The target is the copper chaperone PCu(A)C from Leptospira idonii, possibly one domain of it, and the binder is a nanobody. Residues are numbered sequentially along each chain as shown.

Target sequence: MREKANSHFPIIFMRVLLFQKINITNLTILLLFQVNLFFSCTKETGREKEEGAIVADLWMRPRPPGVRMVSIYGKIQNNGSYERKILSWQSSSFSSLEMHESKLDEKGIMRMKEIPLPVVLPVGESNWEPGSTHIMGIGAVSEKEEEAFLEVQWEDGKKSVWKVEIRK

Starting nanobody: EVQLQASGGGLVQAGGSLRLSCAASRSLSSFINLGWYRQAPGKQRELVASISINGETIYPDSVKGRFAISRDNAENTVYLQMNSLKPEDTAVYYCNTVDFDLKQFWGQGTQVTVSS

Predicted complex (target, then binder):
Amino acid sequence: MREKANSHFPIIFMRVLLFQKINITNLTILLLFQVNLFFSCTKETGREKEEGAIVADLWMRPRPPGVRMVSIYGKIQNNGSYERKILSWQSSSFSSLEMHESKLDEKGIMRMKEIPLPVVLPVGESNWEPGSTHIMGIGAVSEKEEEAFLEVQWEDGKKSVWKVEIRK
Amino acid sequence: EVQLQASGGGLVQAGGSLRLSCAASRSLSSFINLGWYRQAPGKQRELVASISINGETIYPDSVKGRFAISRDNAENTVYLQMNSLKPEDTAVYYCNTVDFDLKQFWGQGTQVTVSS
Repeated sequence: MREKANSHFPIIFMRVLLFQKINITNLTILLLFQVNLFFSCTKETGREKEEGAIVADLWMRPRPPGVRMVSIYGKIQNNGSYERKILSWQSSSFSSLEMHESKLDEKGIMRMKEIPLPVVLPVGESNWEPGSTHIMGIGAVSEKEEEAFLEVQWEDGKKSVWKVEIRK
Repeated sequence: EVQLQASGGGLVQAGGSLRLSCAASRSLSSFINLGWYRQAPGKQRELVASISINGETIYPDSVKGRFAISRDNAENTVYLQMNSLKPEDTAVYYCNTVDFDLKQFWGQGTQVTVSS
């Protein structure tokens, strides 16, 4: 085995393949070639970093005067390969943030339970909706109707900032 | 739909007390916030007291120390205890609830009149 593959392309599937060496000067001609007869030594080219982009689309309704709590809803997309864990969070708009789940009991009474930190964000879409799971913004600092920003500390030491839009 | 039935208003001398009640047609635990507002003739409706689902209360300075909001979850009822009443407390008082979607529900008003 004489040729080393570049670390960015660990596996290539082709229906019709030829042995070849790839040369940068011939790259345009070689795009049509196919390789089938040998797998290169399946050398791990290095670990892919599991940096899934977390895309948050969060919203809350405008608060009436004298209301200092709000439910924050929305969709969170974890585009990575593994779950992420929220170690802590905060916002300058609220004294505290808590994750809650809501459900109706057998008597039709809404019951709320805090989900303790760390909060697990599974791979794929999480949909935080009225009547299910939501973030409670507690102790709103201002009566002004403004968008909020949530600062998220992940268990791996990284940080994110999530915008919370106001929607009617 | 949510129905709110306010009661307990009336005429009272300055320095006296009244207790307002507001019975809700749904469990109080279905609301993020409960409140009392008032409106005097020619004025905008203003907050008098609120209590959140976690028990935090808010009072404007004009009533702080004189008024107390409370709730009885078993009776689905919100109360406003009003002490040391002043003529400027004369208004129509409205109970209000706010659900988790911040939708507001209002009771019919109950008149409070404080004579000097």

Every structure and every outcome below is computed, not measured: the effects are what a structure prediction model expects, and real binding may differ.

The first mutant carries two swaps, G55D in CDR2 and L102M in CDR3. Binding to the target under this pair is predicted to be improved. Position 55 makes no steady contact with the target before or after, so the contacts say nothing about what D55 contributes. At 102, methionine packs on the same target residues that leucine did: R61, R63, P64 and V70. One nonpolar side chain replaces another, which suits the spot, but the unchanged contacts don't explain the gain. Both swaps carry forward into the new incumbent.

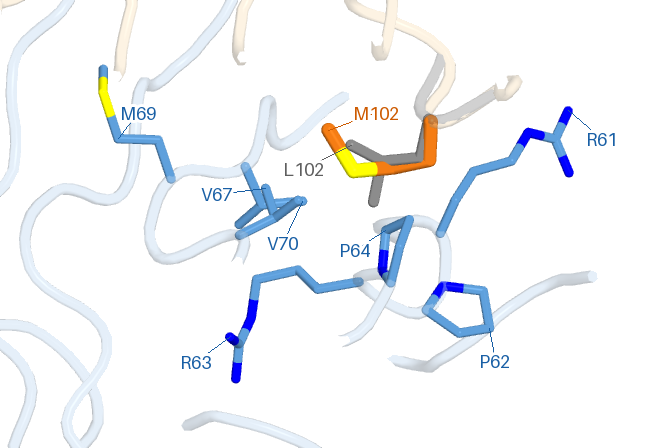
L102M, with the old side chain in gray, the new one in orange and target residues in blue, including R61, R63, P64 and V70. Throughout, dashed lines are the polar contacts of just the one model drawn; the text follows the consensus of the predictions, so the two can differ.

Next, consider I32L in CDR1 with F100W in CDR3. Relative to the incumbent, the affinity of this binder for the target is predicted to be lowered. In the incumbent, I32 packs on the target's M69, V70 and M136; L32 keeps only M69. W100 still packs on M112 and M136, as F100 does, but the hydrogen bond from the binder's backbone at 100 to the target's Y73 is gone. Tryptophan's extra bulk may be what disturbs it, though the two swaps can't be separated. The incumbent stays.

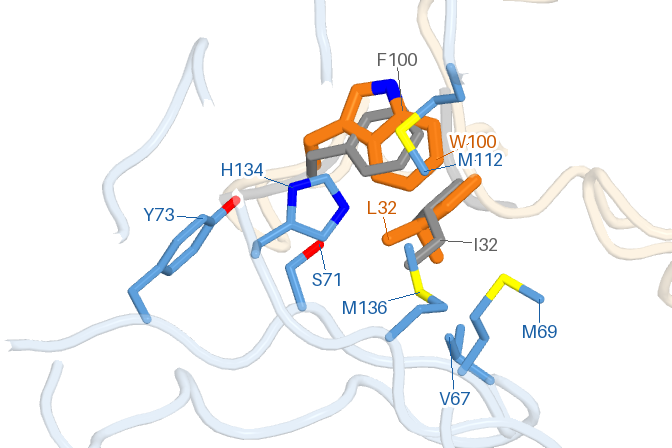
I32L and F100W beside target residues including M69, Y73, M112 and M136.

The next mutant pairs N54S in CDR2 with V98I in CDR3. Following these swaps, the target is predicted to be bound much worse than by the incumbent. N54 packs on the target's M69, while the smaller S54 scarcely reaches it. I98 keeps V98's contact with P64 and adds V67, and the backbone of D101 gains a hydrogen bond to R61. The shorter side chain at 54 may cost something, but so large a drop isn't really explained by these contacts. Neither swap is kept.

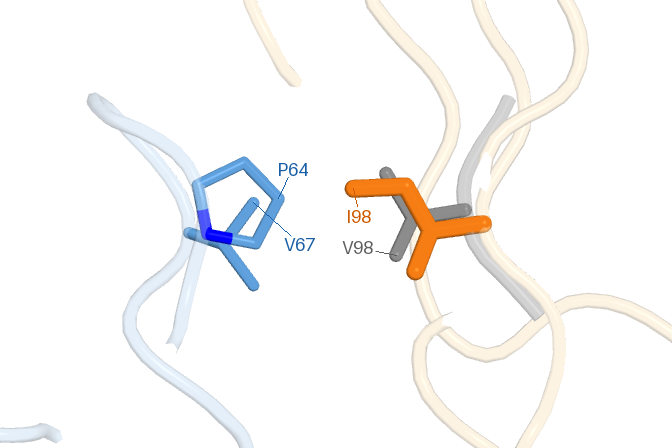
V98I beside the target's P64 and V67.

Then come I32V in CDR1 and S50Y in CDR2. The interface with the target after this pair is plausibly far less stable, by the model's estimate. I32 packs on M69, V70 and M136 in the incumbent, and the side chain of S50 hydrogen-bonds to the backbone of the target's G66. With both swaps in place, the model no longer settles on a trustworthy arrangement, so there are no new contacts to read. Tyrosine is much larger than serine and may not fit where S50 sits. The incumbent is unchanged.

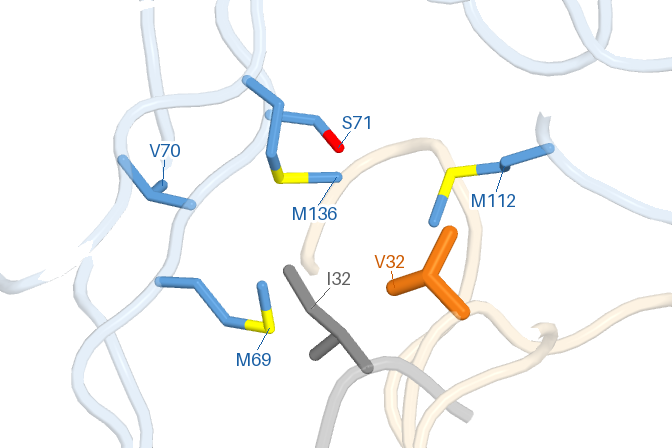
I32V with the nearby target residues M69, V70, S71, M112 and M136.

A broader mutant changes four positions: N33W in CDR1, and V98Y, D101Y and Q104M in CDR3. Together they are expected to weaken binding severely. In the incumbent, N33 packs on the target's V67, V98 and Q104 both pack on P64, and D101 only grazes R61. The model can't place the mutant reliably against the target. Three of the four swaps bring in large aromatic rings, so crowding is a reasonable suspicion, but no single swap can be blamed. All four are dropped.

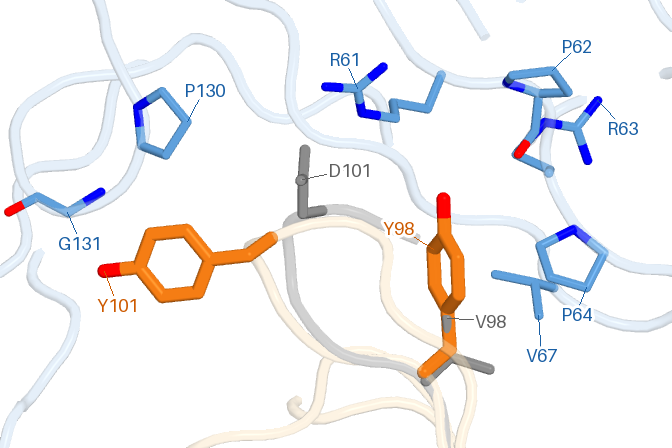
V98Y and D101Y laid onto the earlier design's pose, near target residues including R61, P64, V67 and P130.

Here's my read on N33I in CDR1 plus D101I in CDR3: probably a large loss in predicted affinity. N33 gives up its place against V67, and D101 its light touch on R61, with no dependable pose to replace them. Both swaps trade a polar or charged side chain for a greasy one, and at 101 that removes a negative charge near a positively charged arginine. That may matter, though the pair doesn't show which change does the damage. The incumbent holds.

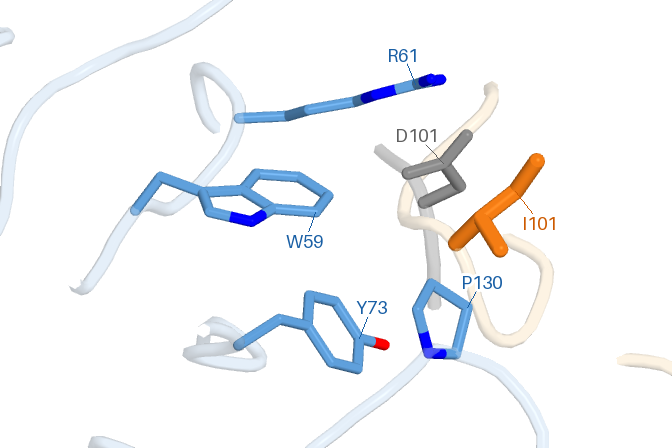
D101I near the target's W59, R61, Y73 and P130.

The next mutant brings N33Y in CDR1 and F100V in CDR3. Binding to the target under these swaps is predicted to be strongly impaired, even though several new contacts look attractive. The side chain of Y33 hydrogen-bonds to the backbone of G66 and packs on G66 and V67. The backbone at 100 now bonds to S71 as well as Y73, S29 bonds to R111, and I32 reaches M112. Against that, S50 loses its bond to G66, N54 leaves M69, I32 leaves V70, and V100 no longer packs on M136. Valine is smaller than phenylalanine, so it may simply fill less space. Both swaps are set aside.

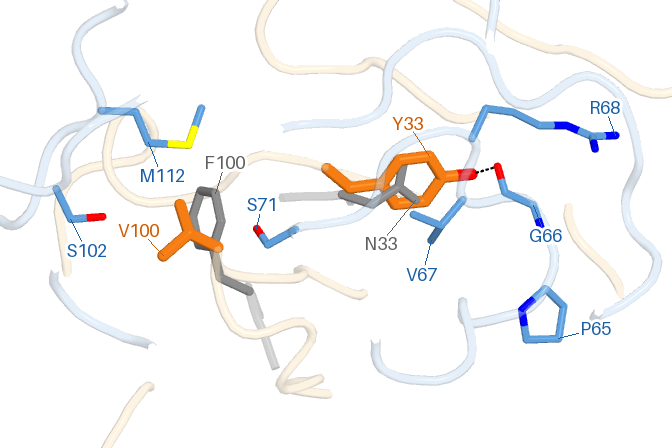
N33Y and F100V beside target residues including G66, V67, S71 and M112.

Consider S50N in CDR2 with D101W in CDR3. Relative to the incumbent, the affinity of this binder for the target is predicted to be lowered. N50 preserves the side-chain hydrogen bond to the backbone of G66, as its polar amide can. W101 swaps a faint touch on R61 for packing on P130, and N54 drops its contact with M69. Tryptophan finds a partner here but gives up aspartate's negative charge near R61, which may be a poor trade. The incumbent stays in place.

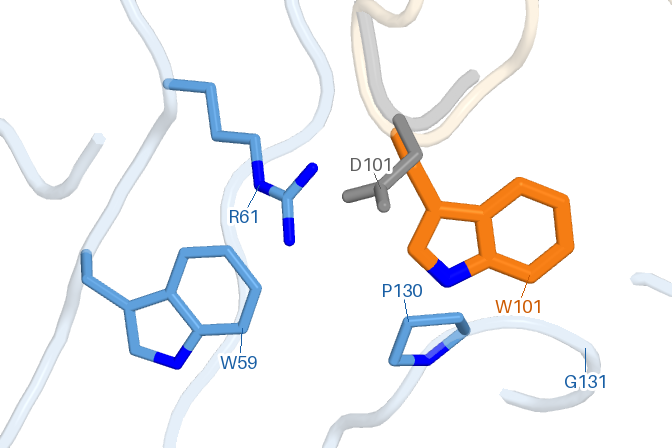
D101W beside the target's W59, R61, P130 and G131.

Now four swaps together: N54D and D55G in CDR2, with D101W and M102I in CDR3. D55G undoes a change already in the incumbent. Following these edits, the target is predicted to be bound much worse than by the incumbent. D54 still packs on M69, and W101 packs on P130 while its backbone bonds to R61. But I102 no longer packs on R63, I32 loses V70, and V98 loses P64. The nonpolar packing is thinner, a plausible reason for the drop, with no way to divide it among the four. None is kept.

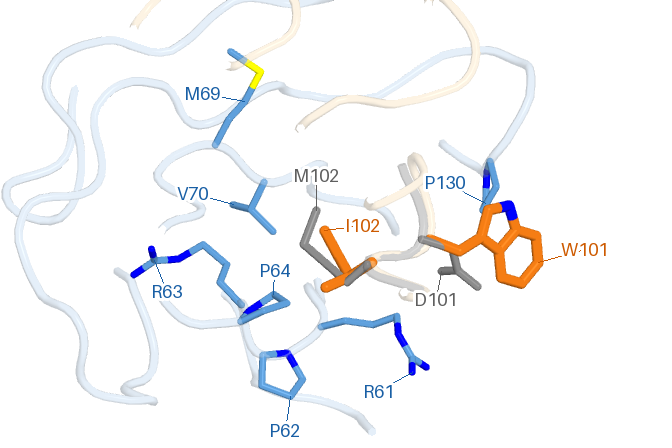
D101W and M102I beside target residues including R61, R63, P64, V70 and P130.

The next pair is I32T in CDR1 and S50W in CDR2. The interface with the target after these swaps is plausibly much less stable, according to the prediction. T32 has no steady contact, where I32 packs on M69, V70 and M136. W50 packs on V67 and M69 but can't repeat the serine's bond to G66, and the whole binder shifts. In the new pose Y37 packs on P65, I53 on M110, and N54 bonds to the backbone of M112, while N33, I53 and N54 lose their old contacts. Threonine is smaller and more polar than isoleucine, a likely poor match for this greasy patch. The incumbent remains.

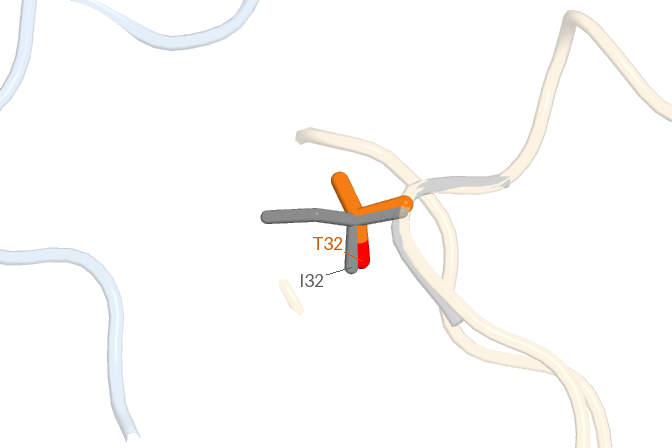
I32T, with the old binder laid onto the new pose and no target residue close enough to be drawn.

E56Q in CDR2 and V98R in CDR3 are expected to weaken binding sharply. In the incumbent, E56 only brushes the target's I138, and V98 packs on P64. The mutant gets no reliable pose. Arginine puts a long, charged side chain where a small nonpolar one sits against a proline, which may be the harder change to absorb, though E56Q also removes a negative charge. Both are discarded.

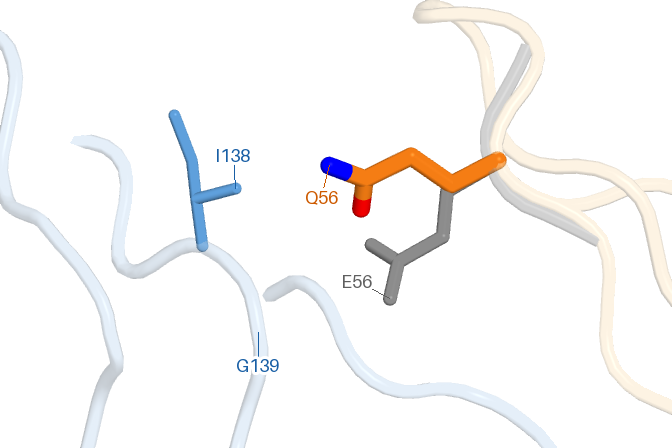
E56Q laid onto the earlier design's pose, near the target's I138 and G139.

Here's my read on N33L in CDR1 with F100L, D101E and M102I in CDR3: probably a large loss in predicted affinity. The incumbent has N33 on V67, F100 on M112 and M136 with a backbone bond to Y73, and M102 on R61, R63, P64 and V70. The model finds no dependable arrangement for the mutant. D101E even keeps the charge, but glutamate is longer than aspartate, and three neighboring CDR3 positions change at once. The cause can't be pinned to one of them. The incumbent carries on.

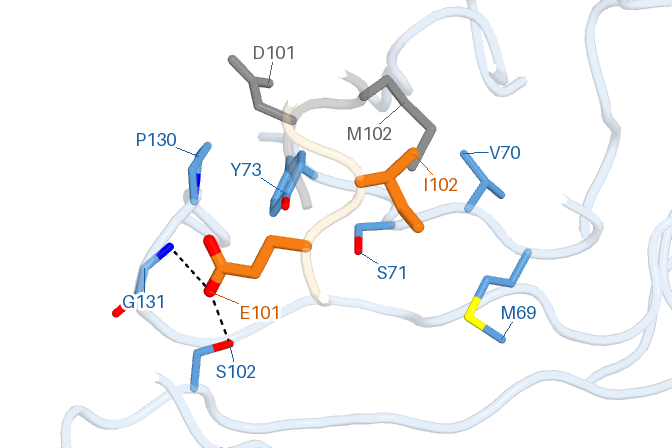
D101E and M102I near target residues including M69, V70, Y73 and P130.

The next mutant combines N33Y in CDR1, S50G and E56Y in CDR2, and M102Y in CDR3. Binding to the target under these four swaps is predicted to be badly impaired. Again no trustworthy pose emerges. One loss is certain in kind: glycine has no side chain, so it can't make the bond that S50 makes to the backbone of G66. The three tyrosines also add bulk at N33, E56 and M102, and the shares can't be sorted out. All four are rejected.

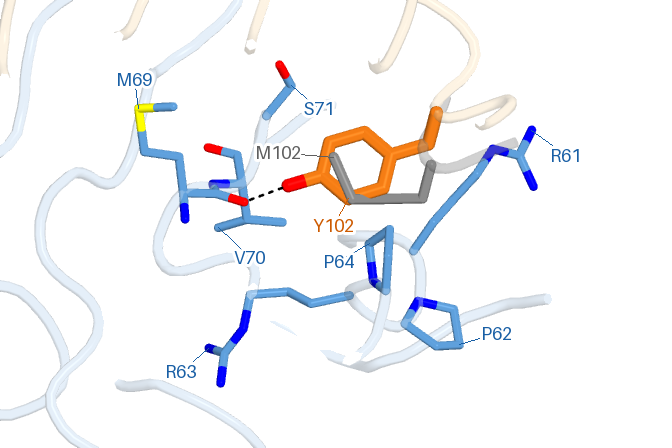
M102Y near target residues including R61, R63, P64 and V70.

Consider S30N in CDR1 with S52A in CDR2. Relative to the incumbent, the affinity of this binder for the target is predicted to be raised. N30 lightly touches M110, where S30 has no steady contact. A52 packs on M69 just as S52 does, but without a polar hydroxyl beside that greasy methionine, which may suit it better. The contact changes are small, and the two swaps aren't tested apart. Both join the new incumbent.

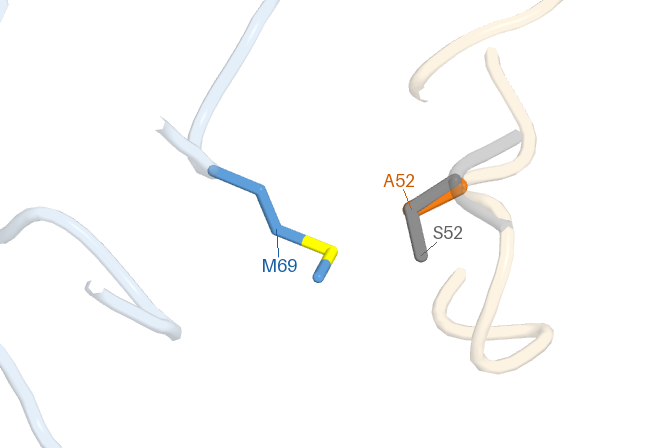
S52A beside the target's M69.

Against this incumbent comes N54D in CDR2 with M102I in CDR3. Following this pair, the target is predicted to be bound much worse than by the incumbent. There are gains: I58 packs on G66, and D101 bonds to R61 through its backbone and to Y73 through its side chain. D54 still packs on M69, but A52 leaves M69, V98 leaves P64, and I102 lacks M102's contact with R63. A charged aspartate is probably an uneasy neighbor for a methionine, yet either swap could be responsible. Neither carries forward.

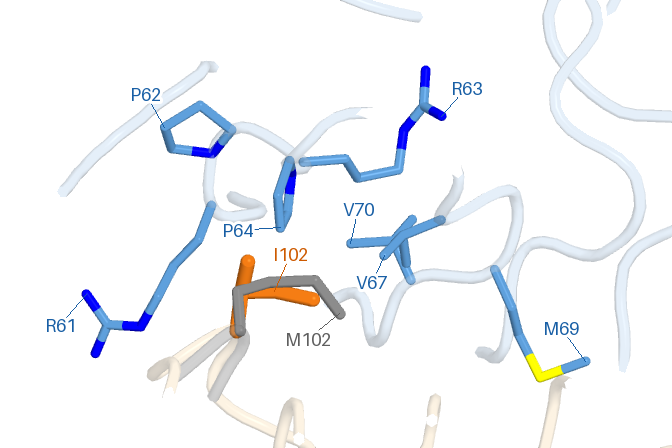
M102I beside target residues including R61, R63, P64 and V70.

The next mutant has S27D in CDR1 with I53S, N54R and E56S in CDR2. The interface with the target after these swaps is plausibly far less stable, on the model's reading. R54 packs on M69 and gains a salt bridge with the target's E98. Elsewhere contacts fade: S53 barely reaches M69, where I53 packs firmly, and D27 and S56 lose the light touches made by S27 and E56. Serine is small and polar, a weak substitute for isoleucine against methionine. One new salt bridge doesn't rescue the set, and the incumbent stays.

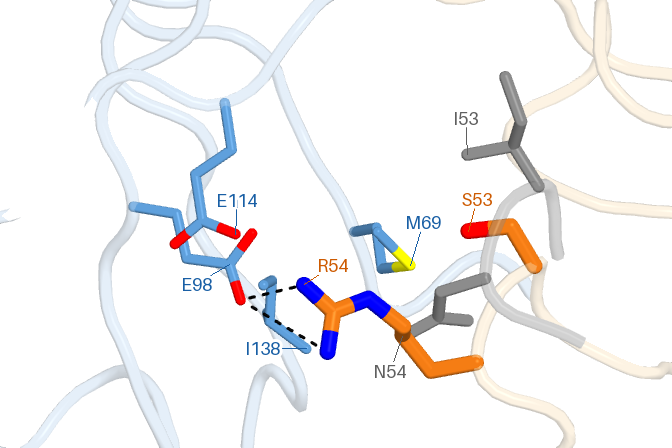
I53S and N54R near the target's M69, E98, E114 and I138.

Four more swaps follow: S29D and N33D in CDR1, A52V in CDR2 and F100Y in CDR3. Together they are expected to weaken binding greatly. D29 forms a salt bridge with R111 but gives up S29's bond to the backbone of M110. Y100 gains a backbone bond to Y73 and packs on M112 and H134, no longer on M136. V52 keeps M69, while D33 merely grazes V67, R68 and M69. S50, N54 and V98 also lose their contacts with G66, M69 and P64. Placing a charge at 33, against a valine, may be part of the trouble. None is retained.

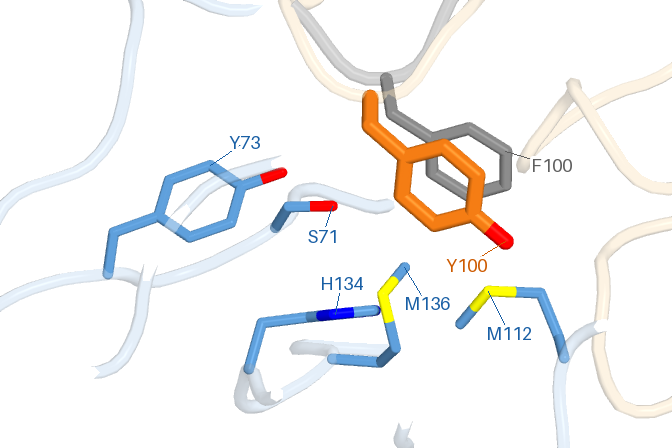
F100Y beside target residues including Y73, M112, H134 and M136.

Now S29L in CDR1, E56D and I58V in CDR2, and F100L in CDR3. Here's my read on the four together: probably a gain in predicted affinity. L29 packs on I109, and N30 takes over the hydrogen bond to the backbone of M110 that S29 gives up. D56 forms a salt bridge with R68, where E56 only brushes it, and V58 still packs on R68. L100 packs on S71, M110, M112 and H134, with a backbone bond to S71. L47 also packs on G66, and D101's side chain bonds to Y73. The costs are I32's contacts with V70 and M136, and M102's with P64. Opposite charges at 56 and 68 are a sensible match, but the four swaps share the credit. All carry forward.

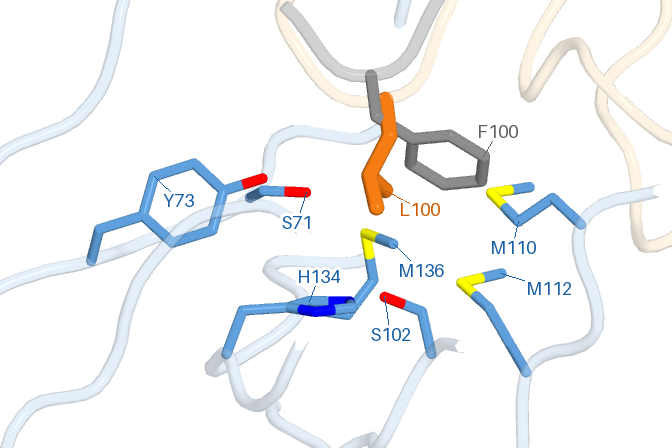
F100L beside target residues including S71, M110, M112 and H134.

That mutant is the overall best, predicted to bind far better than the starting design. It differs from the start by S29L, S30N, S52A, G55D, E56D, I58V, F100L and L102M.

Best design: EVQLQASGGGLVQAGGSLRLSCAASRSLLNFINLGWYRQAPGKQRELVASIAINDDTVYPDSVKGRFAISRDNAENTVYLQMNSLKPEDTAVYYCNTVDLDMKQFWGQGTQVTVSS

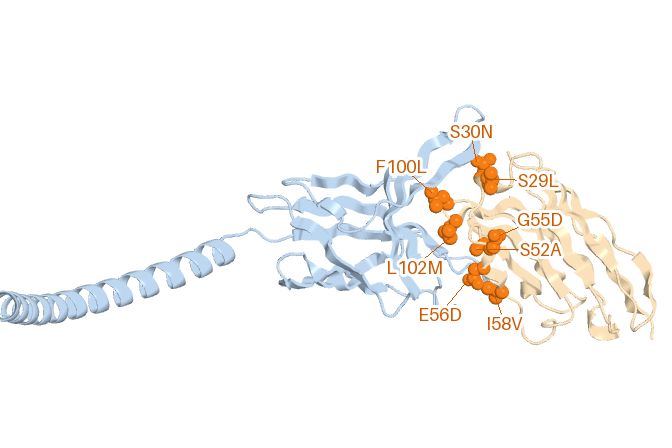
The whole final complex, with the target in pale blue, the binder in pale orange and the side chains that differ from the start as orange spheres.

What does this target want from a binder? The predictions favor nonpolar side chains over its greasy surface: I32, A52 and I53 around M69, L29 on I109, L100 across M110 and M112, and M102 near V67 and V70. Size and shape seem to count. At 102, methionine is in the best design, while every mutant with isoleucine or tyrosine there does worse. At 100, leucine appears in both a failing set and the best design, so its value depends on its companions.

Small polar residues matter too. N33 sits against V67, and every mutant that replaces it, whether with something bulky, greasy or charged, is predicted to lose badly. S50 bonds to the backbone of G66, and no replacement tried there comes out ahead, even asparagine, which keeps the bond. N54 rests on M69, and mutants with serine, aspartate or arginine there all fall well behind.

For charge, the predictions favor aspartate at 56, facing R68, and keeping D101, which bonds to R61 and Y73. V98 is best left as a small nonpolar residue against P64.

What to avoid is bulk at 33 and 50, polar replacements at 32 and 53, and trusting one new bond or salt bridge to make up for lost packing. Most of these swaps were tested in company, so treat each position's lesson as a strong hint, not a verdict.